The target is bacterial V-type ATP synthase subunit F.

Target sequence: MYKIAAIGDRDTVISFKVLGIDVFSIDNFENEEMSIQKIKSTIDYLASNKYGIIFITEEYAKRAEEVLERYKTEVLPMITLIPNNSGSLNLGMSKIDENIEKAIGTNIF

Starting sequence of the 83-residue minibinder: SIMVHQILFVALKIVKFLLKLLKPLNEEVDEDLKKAVKETRNVVKKIVKENPNLSEINKEAVKRTFETIDELDEVIEEKEAAN

Here is the predicted structure of the unmutated complex.
């Protein structure tokens, strides 16, 4: 069975453990370039290890746009942005959502 | 409240993905999949119980999540009965 992962800051993603998914918290305690590389390598690792869905926070997705473009046309992994604290669905309707819609057939709501 | 929205969004996406994964008739049901459905159901039930005044958007997400879980349960039962 395909696995499911969440990537983001610890405070946001640790709560998703209750859903039984793998959590990859990445802290911004180093320079920005090292944070970007860690996000990229984590996504590439997950894509190579039978992860079907990768949830990622919007802030981290902005830092890793290059790697998200790499998987934009792939059916899997399905990279899904976690909505920010405002609950805005417009940010979740980014270009990455086009691939998500193709994989699952509908938008949420 | 904000965290509730994020958890409900993720829960719905998980169950929709699991349903799409199982739709091909030759796909097998394993224990990890059944566990994921059970855990998602329990989390959403707890959220509904603890939050009696959910927004309309969050209520719709709950409704669609339970509908998808019910469909998953039917597919799982059909596949297990075929064995």
């Amino acid at each position: 069975m395909y696995k499911i992962a969440a990537i983001g800051d610890r405070d946001t993603v640790i709560s998703f453990k209750v859903l039984g998914i793998d959590v990859f918290s990445i802290d911004n305690f180093e320079n920005e370039e090292m944070s970007i590389q860690k996000i990229k390598s984590t996504i590439d690792y997950l894509a190579s290890n039978k992860y079907g869905i990768i949830f990622i926070t919007e802030e981290y997705a902005k830092r890793a746009e290059e790697v998200l473009e790499r998987y934009k046309t792939e059916v899997l992994p399905m990279i899904t942005l976690i909505p920010n604290n405002s609950g805005s669905l417009n940010l979740g309707m980014s270009k990455i959502d086009e691939n998500i819609e193709k994989a699952i057939g509908t938008n949420i709501f | 409240s904000i965290m509730v929205h994020q958890i409900l969004f993720v829960a719905l996406k998980i169950v929709k993905f699991l349903l799409k994964l199982l739709k091909p008739l030759n796909e097998e049901v394993d224990e990890d999949l059944k566990k994921a459905v059970k855990e998602t159901r329990n989390v959403v039930k707890k959220i509904v119980k603890e939050n009696p005044n959910l927004s309309e958007i969050n209520k719709e997400a709950v409704k669609r999540t339970f509908e998808t879980i019910d469909e998953l349960d039917e597919v799982i039962e059909e596949k297990e009965a075929a064995n």

All structures and binding outcomes described here are computed predictions, not measurements.

The first variant combines the binder mutations V10F and L33V, and the call is that predicted binding is far down. In the parent sequence, V10 on helix 1 sits against target F16, L19 and F55, while L33 on helix 2 meets target M1. The variant cannot be placed reliably on the target. Phenylalanine may overfill the space that valine occupies, although the shorter side chain at 33 could also contribute.

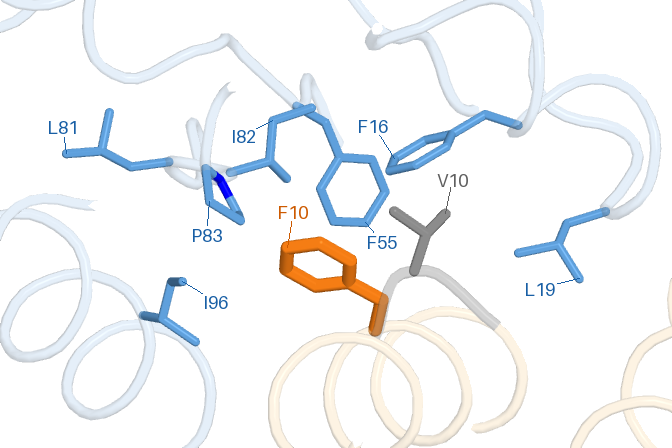
V10F beside target F16, L19, F55 and I82, with the old side chain in gray, the new one in orange and target residues in blue. Dashes in these pictures mark polar contacts in a single prediction; only those that persist from model to model count as bonds in the text.

Per the model, L21F with D30T probably lowers affinity a great deal. L21 on helix 1 normally rests on target Y2, and the loop residue D30 grazes target M1. Both mutations therefore alter how the binder meets the target's N-terminus, but no dependable pose emerges to suggest which matters more.

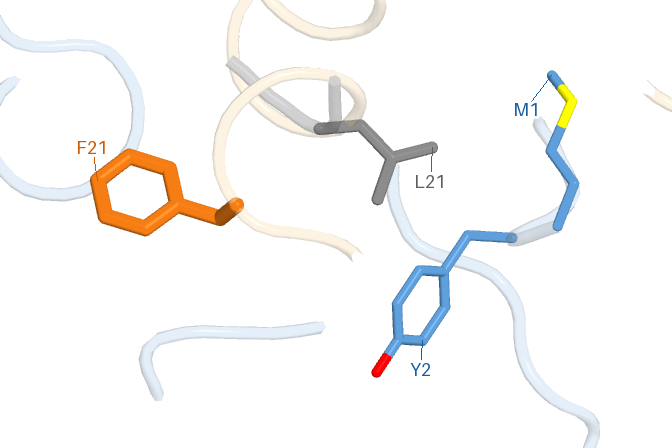
L21F with target M1 and Y2.

I7W on its own is predicted to weaken binding severely. The parent's isoleucine, on helix 1, lies against target F16, whereas the tryptophan variant has no convincing bound arrangement. Both side chains are hydrophobic, so the likely problem is the size and shape of the indole ring.

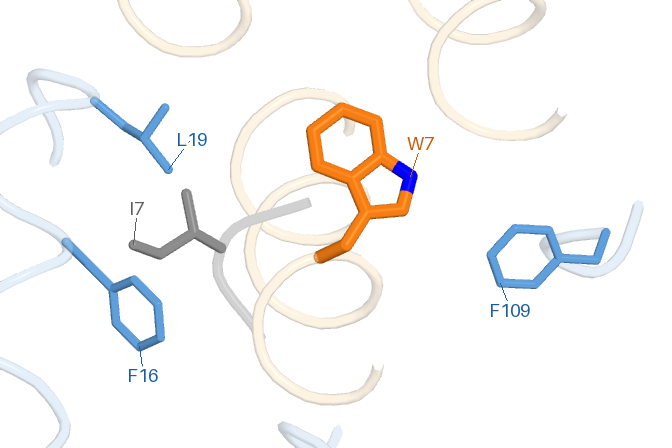
I7W with target F16, L19 and F109.

Following K20R and D30Y, the target is expected to be bound far worse than by the parent sequence. K20 on helix 1 only brushes target G105, and D30 is just as lightly engaged with target M1. Arginine keeps the positive charge, while tyrosine replaces a small acid with a ring. The variant's placement is uncertain, and the faint original contacts do not explain so large a loss.

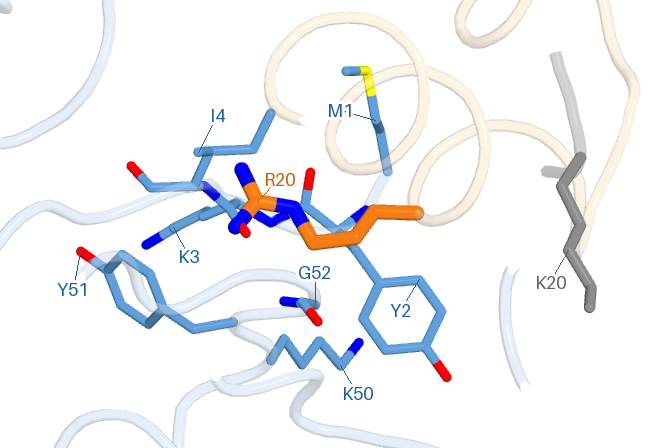
K20R with target M1, Y2, K3, I4, K50, Y51 and G52.

For F9Y with L33E, predicted binding is about flat. On helix 1, Y9 keeps the phenylalanine's contacts with target T80 and P83 and also reaches N99, and E33 still lies against target M1. The binder shifts, and its F17 leaves target Y2. Both positions appear to tolerate added polarity, but the parent sequence stays as it is.

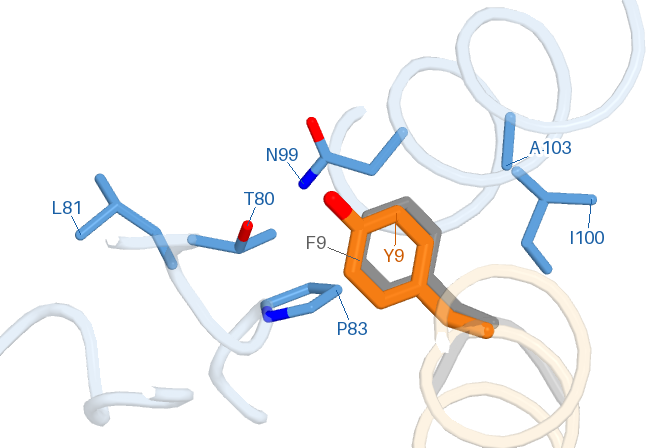
F9Y with target T80, L81, P83 and N99.

According to the model, F17I with D30E probably cuts affinity sharply, and no trustworthy pose remains. In the parent, F17 on helix 1 spans target Y2, G52, I53 and M78, a patch that a smaller, branched isoleucine may be unable to cover. The longer acid at 30, a position beside target M1, cannot be excluded as a cause.

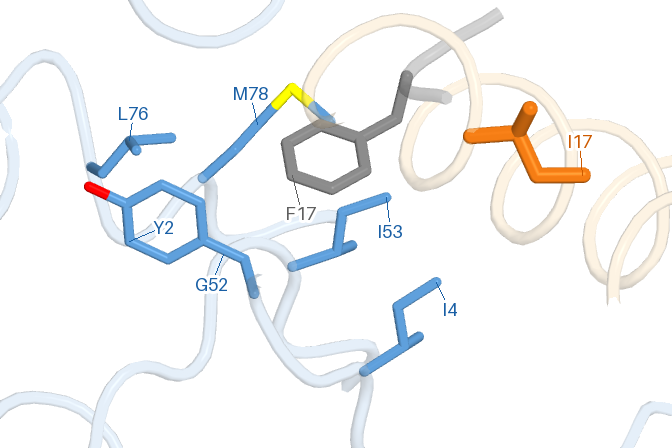
F17I with target Y2, G52, I53 and M78.

I7L together with E39R is predicted to strengthen binding greatly. L7 retains target F16 and adds target L19. On helix 2, where E39 only skimmed target L19 and G20, R39 packs against both and hydrogen-bonds to the L19 backbone. The pose shifts, bringing binder F9, A11 and L12 onto target F55, L19 and M93, respectively. Leucine's branching may fit this surface better, and arginine can donate a hydrogen bond to a backbone carbonyl, which glutamate cannot. Their contributions are not separated, and both enter the parent sequence.

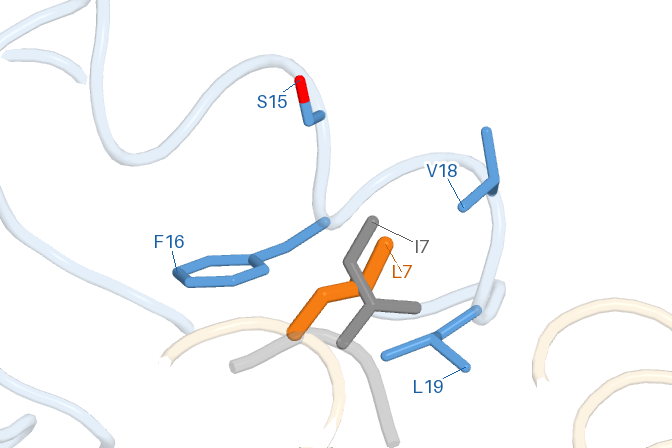
I7L with target S15, F16, V18 and L19.

With I14D and K20H, the target is expected to be held far less well than by the new parent. I14 on helix 1 nestles among target I4, L19 and F55. K20 by now lies along target I100, E101 and I104, forming a salt bridge with E101. The variant has no reliable pose. Burying an aspartate among hydrophobic residues is probably costly, and a mostly neutral histidine would be unlikely to keep the salt bridge.

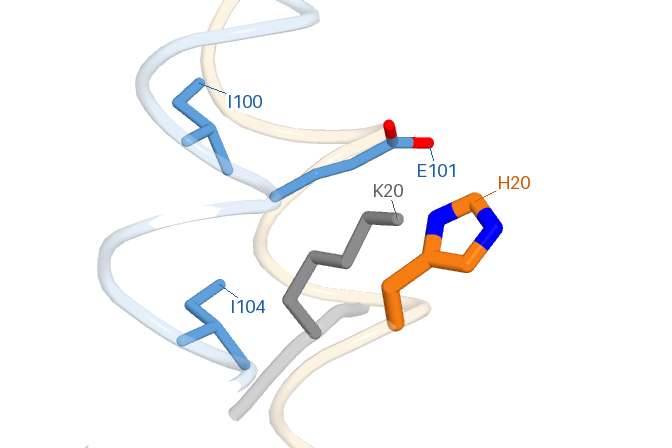
K20H with target I100, E101 and I104.

The call for D32W alone is that modelled binding is steeply down. D32 on helix 2 touches target M1, and with tryptophan there the complex is no longer confidently predicted. The ring may crowd the target's N-terminus, or the acid may help stabilize its own helix, but the contacts do not settle this.

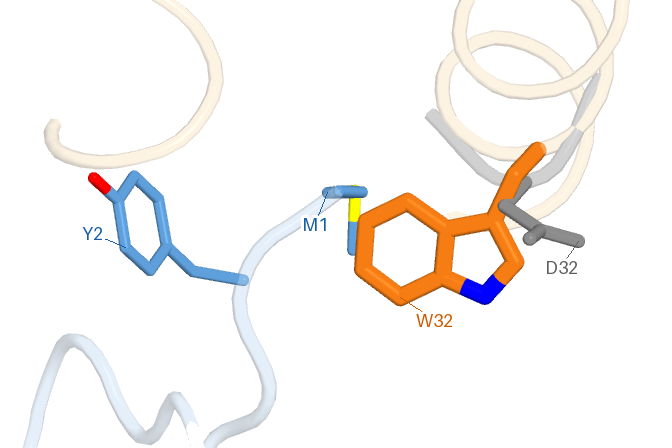
D32W with target M1 and Y2.

Per the model, L7F with L21F probably lowers affinity. F7 adds target S15 and V18 to the leucine's partners, F16 and L19, and F21 stays on target Y2. Meanwhile, binder Q6 loses target F16, A11 loses target L19, and D32 loses target M1. One or both rings may be making room at their neighbors' expense, so a side chain that touches more of the target need not improve the design.

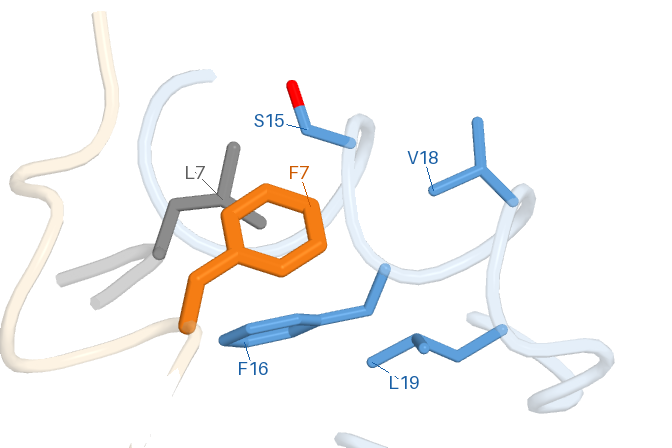
L7F with target S15, F16, V18 and L19.

K16R with R39N is predicted to weaken binding. On helix 1, K16 has a marginal contact with target D97, and R16 finds no lasting partner. N39 hydrogen-bonds to the backbone of target V18 and L19 but gives up the arginine's packing against L19 and G20. Binder I14 gains target I21, while L12 and D32 lose target M93 and M1. Arginine's long side chain may thus matter at 39 beyond its hydrogen bond, though K16R could share responsibility.

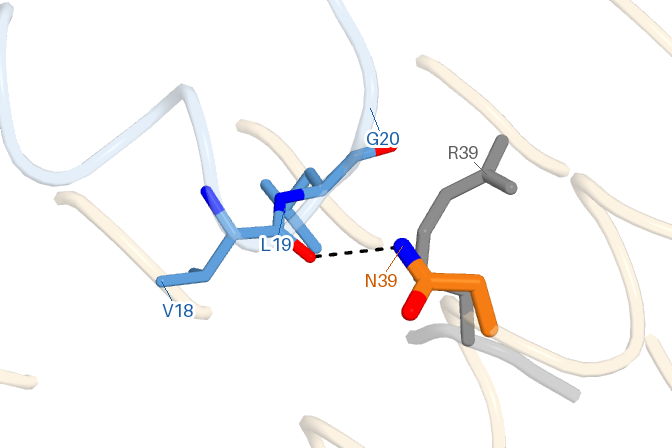
R39N with target V18, L19 and G20.

Following A36Q, the target is expected to be bound better than by the parent sequence. Alanine on helix 2 scarcely reaches target M1, whereas glutamine lies against target I4 and hydrogen-bonds to the backbone of target L19. Its length and amide tip seem to bridge a gap that alanine leaves open. Elsewhere, binder H5 gains target L89, F17 regains target M78, and D30 bonds to the backbone of target M1, although H5, A11 and L12 give up other contacts. The gain belongs to this single mutation, which is carried forward.

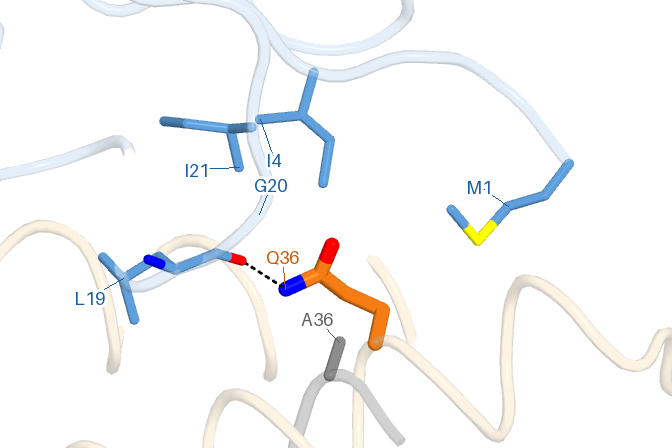
A36Q with target M1, I4, L19, G20 and I21.

For Q6F with K16Y, computed binding is essentially level. Q6 on helix 1 contacts target F16 and I82 and hydrogen-bonds to the P83 backbone. F6 trades that bond for packing across target T12, F16, I82 and P83, and Y16 finds target I108 where lysine had no stable partner. As the binder shifts, its K20 and L25 gain target M78 and V75, but H5 and F9 both leave target P83. Gains and losses seem to cancel, and neither mutation is kept.

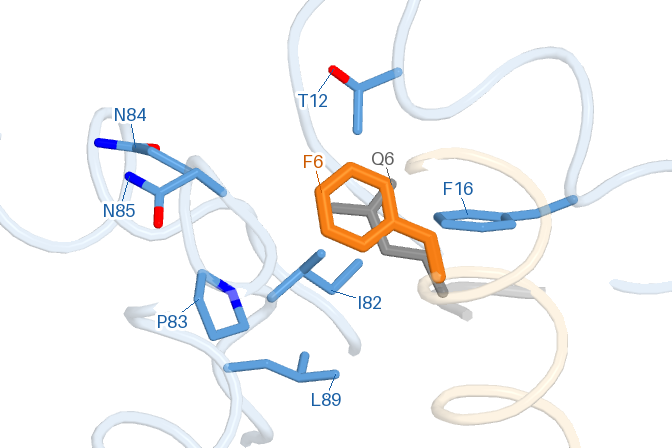
Q6F with target T12, F16, I82 and P83.

The model indicates that A11I with L21A probably lowers affinity by a wide margin. I11 on helix 1 makes fuller contact with target L19 than alanine did, but A21 no longer holds target Y2. The pose moves, separating binder Q6 from target F16 and V10 from target L19. Either the added bulk at 11 or the lost support at 21 could be unseating the helix.

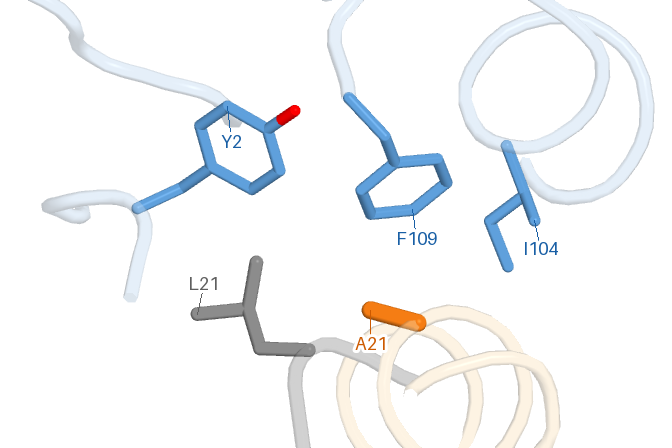
L21A with target Y2, I104 and F109.

K16E with K20F is predicted to strengthen binding. In the current parent, K20 only grazes target N107, but F20 settles among target V75, M78, I96, N99 and I100. E16 lightly touches target S94 and I96, where K16 had no consistent contact. Binder F17 exchanges target Y2 for I4, and L25 and E60 pick up target L76 and L91. An aromatic ring filling a largely hydrophobic patch is the more obvious explanation, though it is not tested alone. Both mutations join the parent sequence.

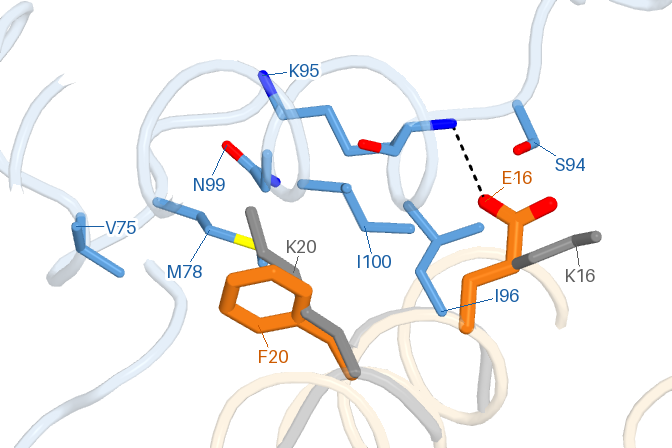
K20F and K16E with target V75, M78, S94, I96, N99 and I100.

After the binder mutations Q6S and L19M, the target is expected to be bound about as well as by the parent. S6 loses target I82 but preserves the contact with F16 and the hydrogen bond to the P83 backbone, which may be why a smaller polar residue suffices. Binder position 19, on helix 1, has no persistent target contact as leucine or methionine. Contacts with target S86, L81 and L91 lapse at no clear cost, and the parent sequence is unchanged.

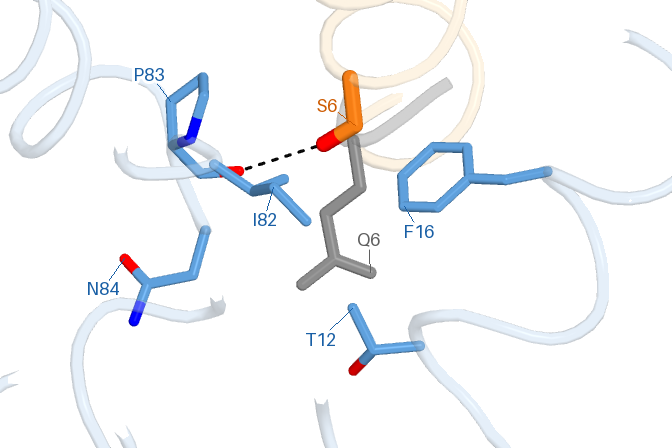
Q6S with target T12, F16, I82, P83 and N84.

The call for L19M with D30K is that predicted binding is far down. Binder M19 again makes no regular contact, while K30 loses both the aspartate's packing against target M1 and its hydrogen bond to that residue's backbone. Despite some new contacts elsewhere, binder L7, L25 and L33 come away from target L19, L76 and M1. Because L19M is tolerated alongside Q6S, D30K is the likelier cause, perhaps because lysine cannot accept a hydrogen bond as aspartate does.

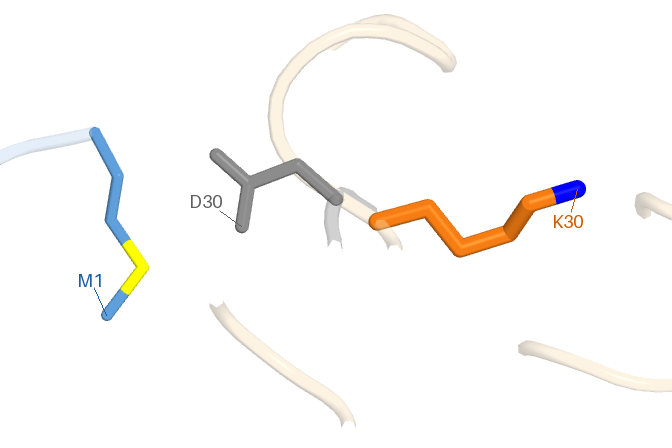
D30K with target M1.

The best design overall carries I7L, K16E, K20F, A36Q and E39R. Its interface is confidently modelled, and it is predicted to bind far better than the starting sequence.

Final sequence: SIMVHQLLFVALKIVEFLLFLLKPLNEEVDEDLKKQVKRTRNVVKKIVKENPNLSEINKEAVKRTFETIDELDEVIEEKEAAN

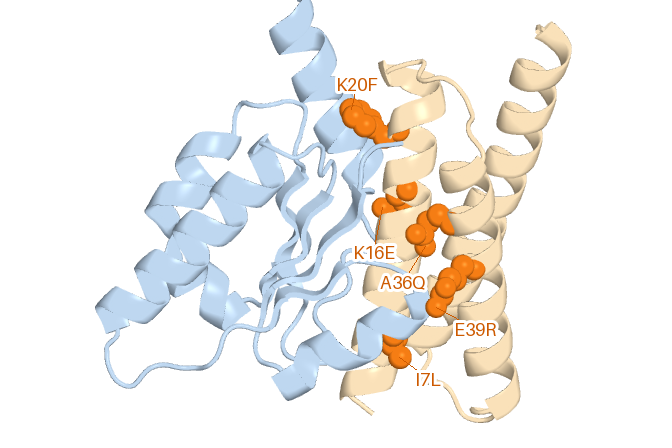
The whole final complex, with the target in pale blue, the binder in pale orange and the side chains that differ from the start as orange spheres.

The predictions favor a binder whose helix 1 presents a closely fitted hydrophobic face. Aliphatic L7, V10 and I14 cover target I4, F16, L19 and F55, and L21 meets target Y2. Aromatic rings suit position 9, against target T80 and P83, position 17, against target I53 and M78, and position 20, against target V75, M78, I96 and I100. Around this core, the favored polar side chains reach the target's backbone: Q6 or S6 to target P83, D30 to target M1, Q36 to target L19, and R39 to target V18 or L19. Binder positions 6, 9, 16, 19 and 33 show some latitude.

The clearest thing to avoid is tryptophan at binder position 7 or 32. Paired mutations also argue, less directly, against extra bulk at 10 or 11, charge at 14, a smaller residue at 17 or 39, and either enlarging or trimming L21. Every variant that replaces D30 fares far worse, although each carries a second mutation. The predictions therefore favor keeping that short acid beside the target's N-terminus, keeping the aliphatic core modest in size, and using long hydrogen-bonding side chains to reach the target from helix 2.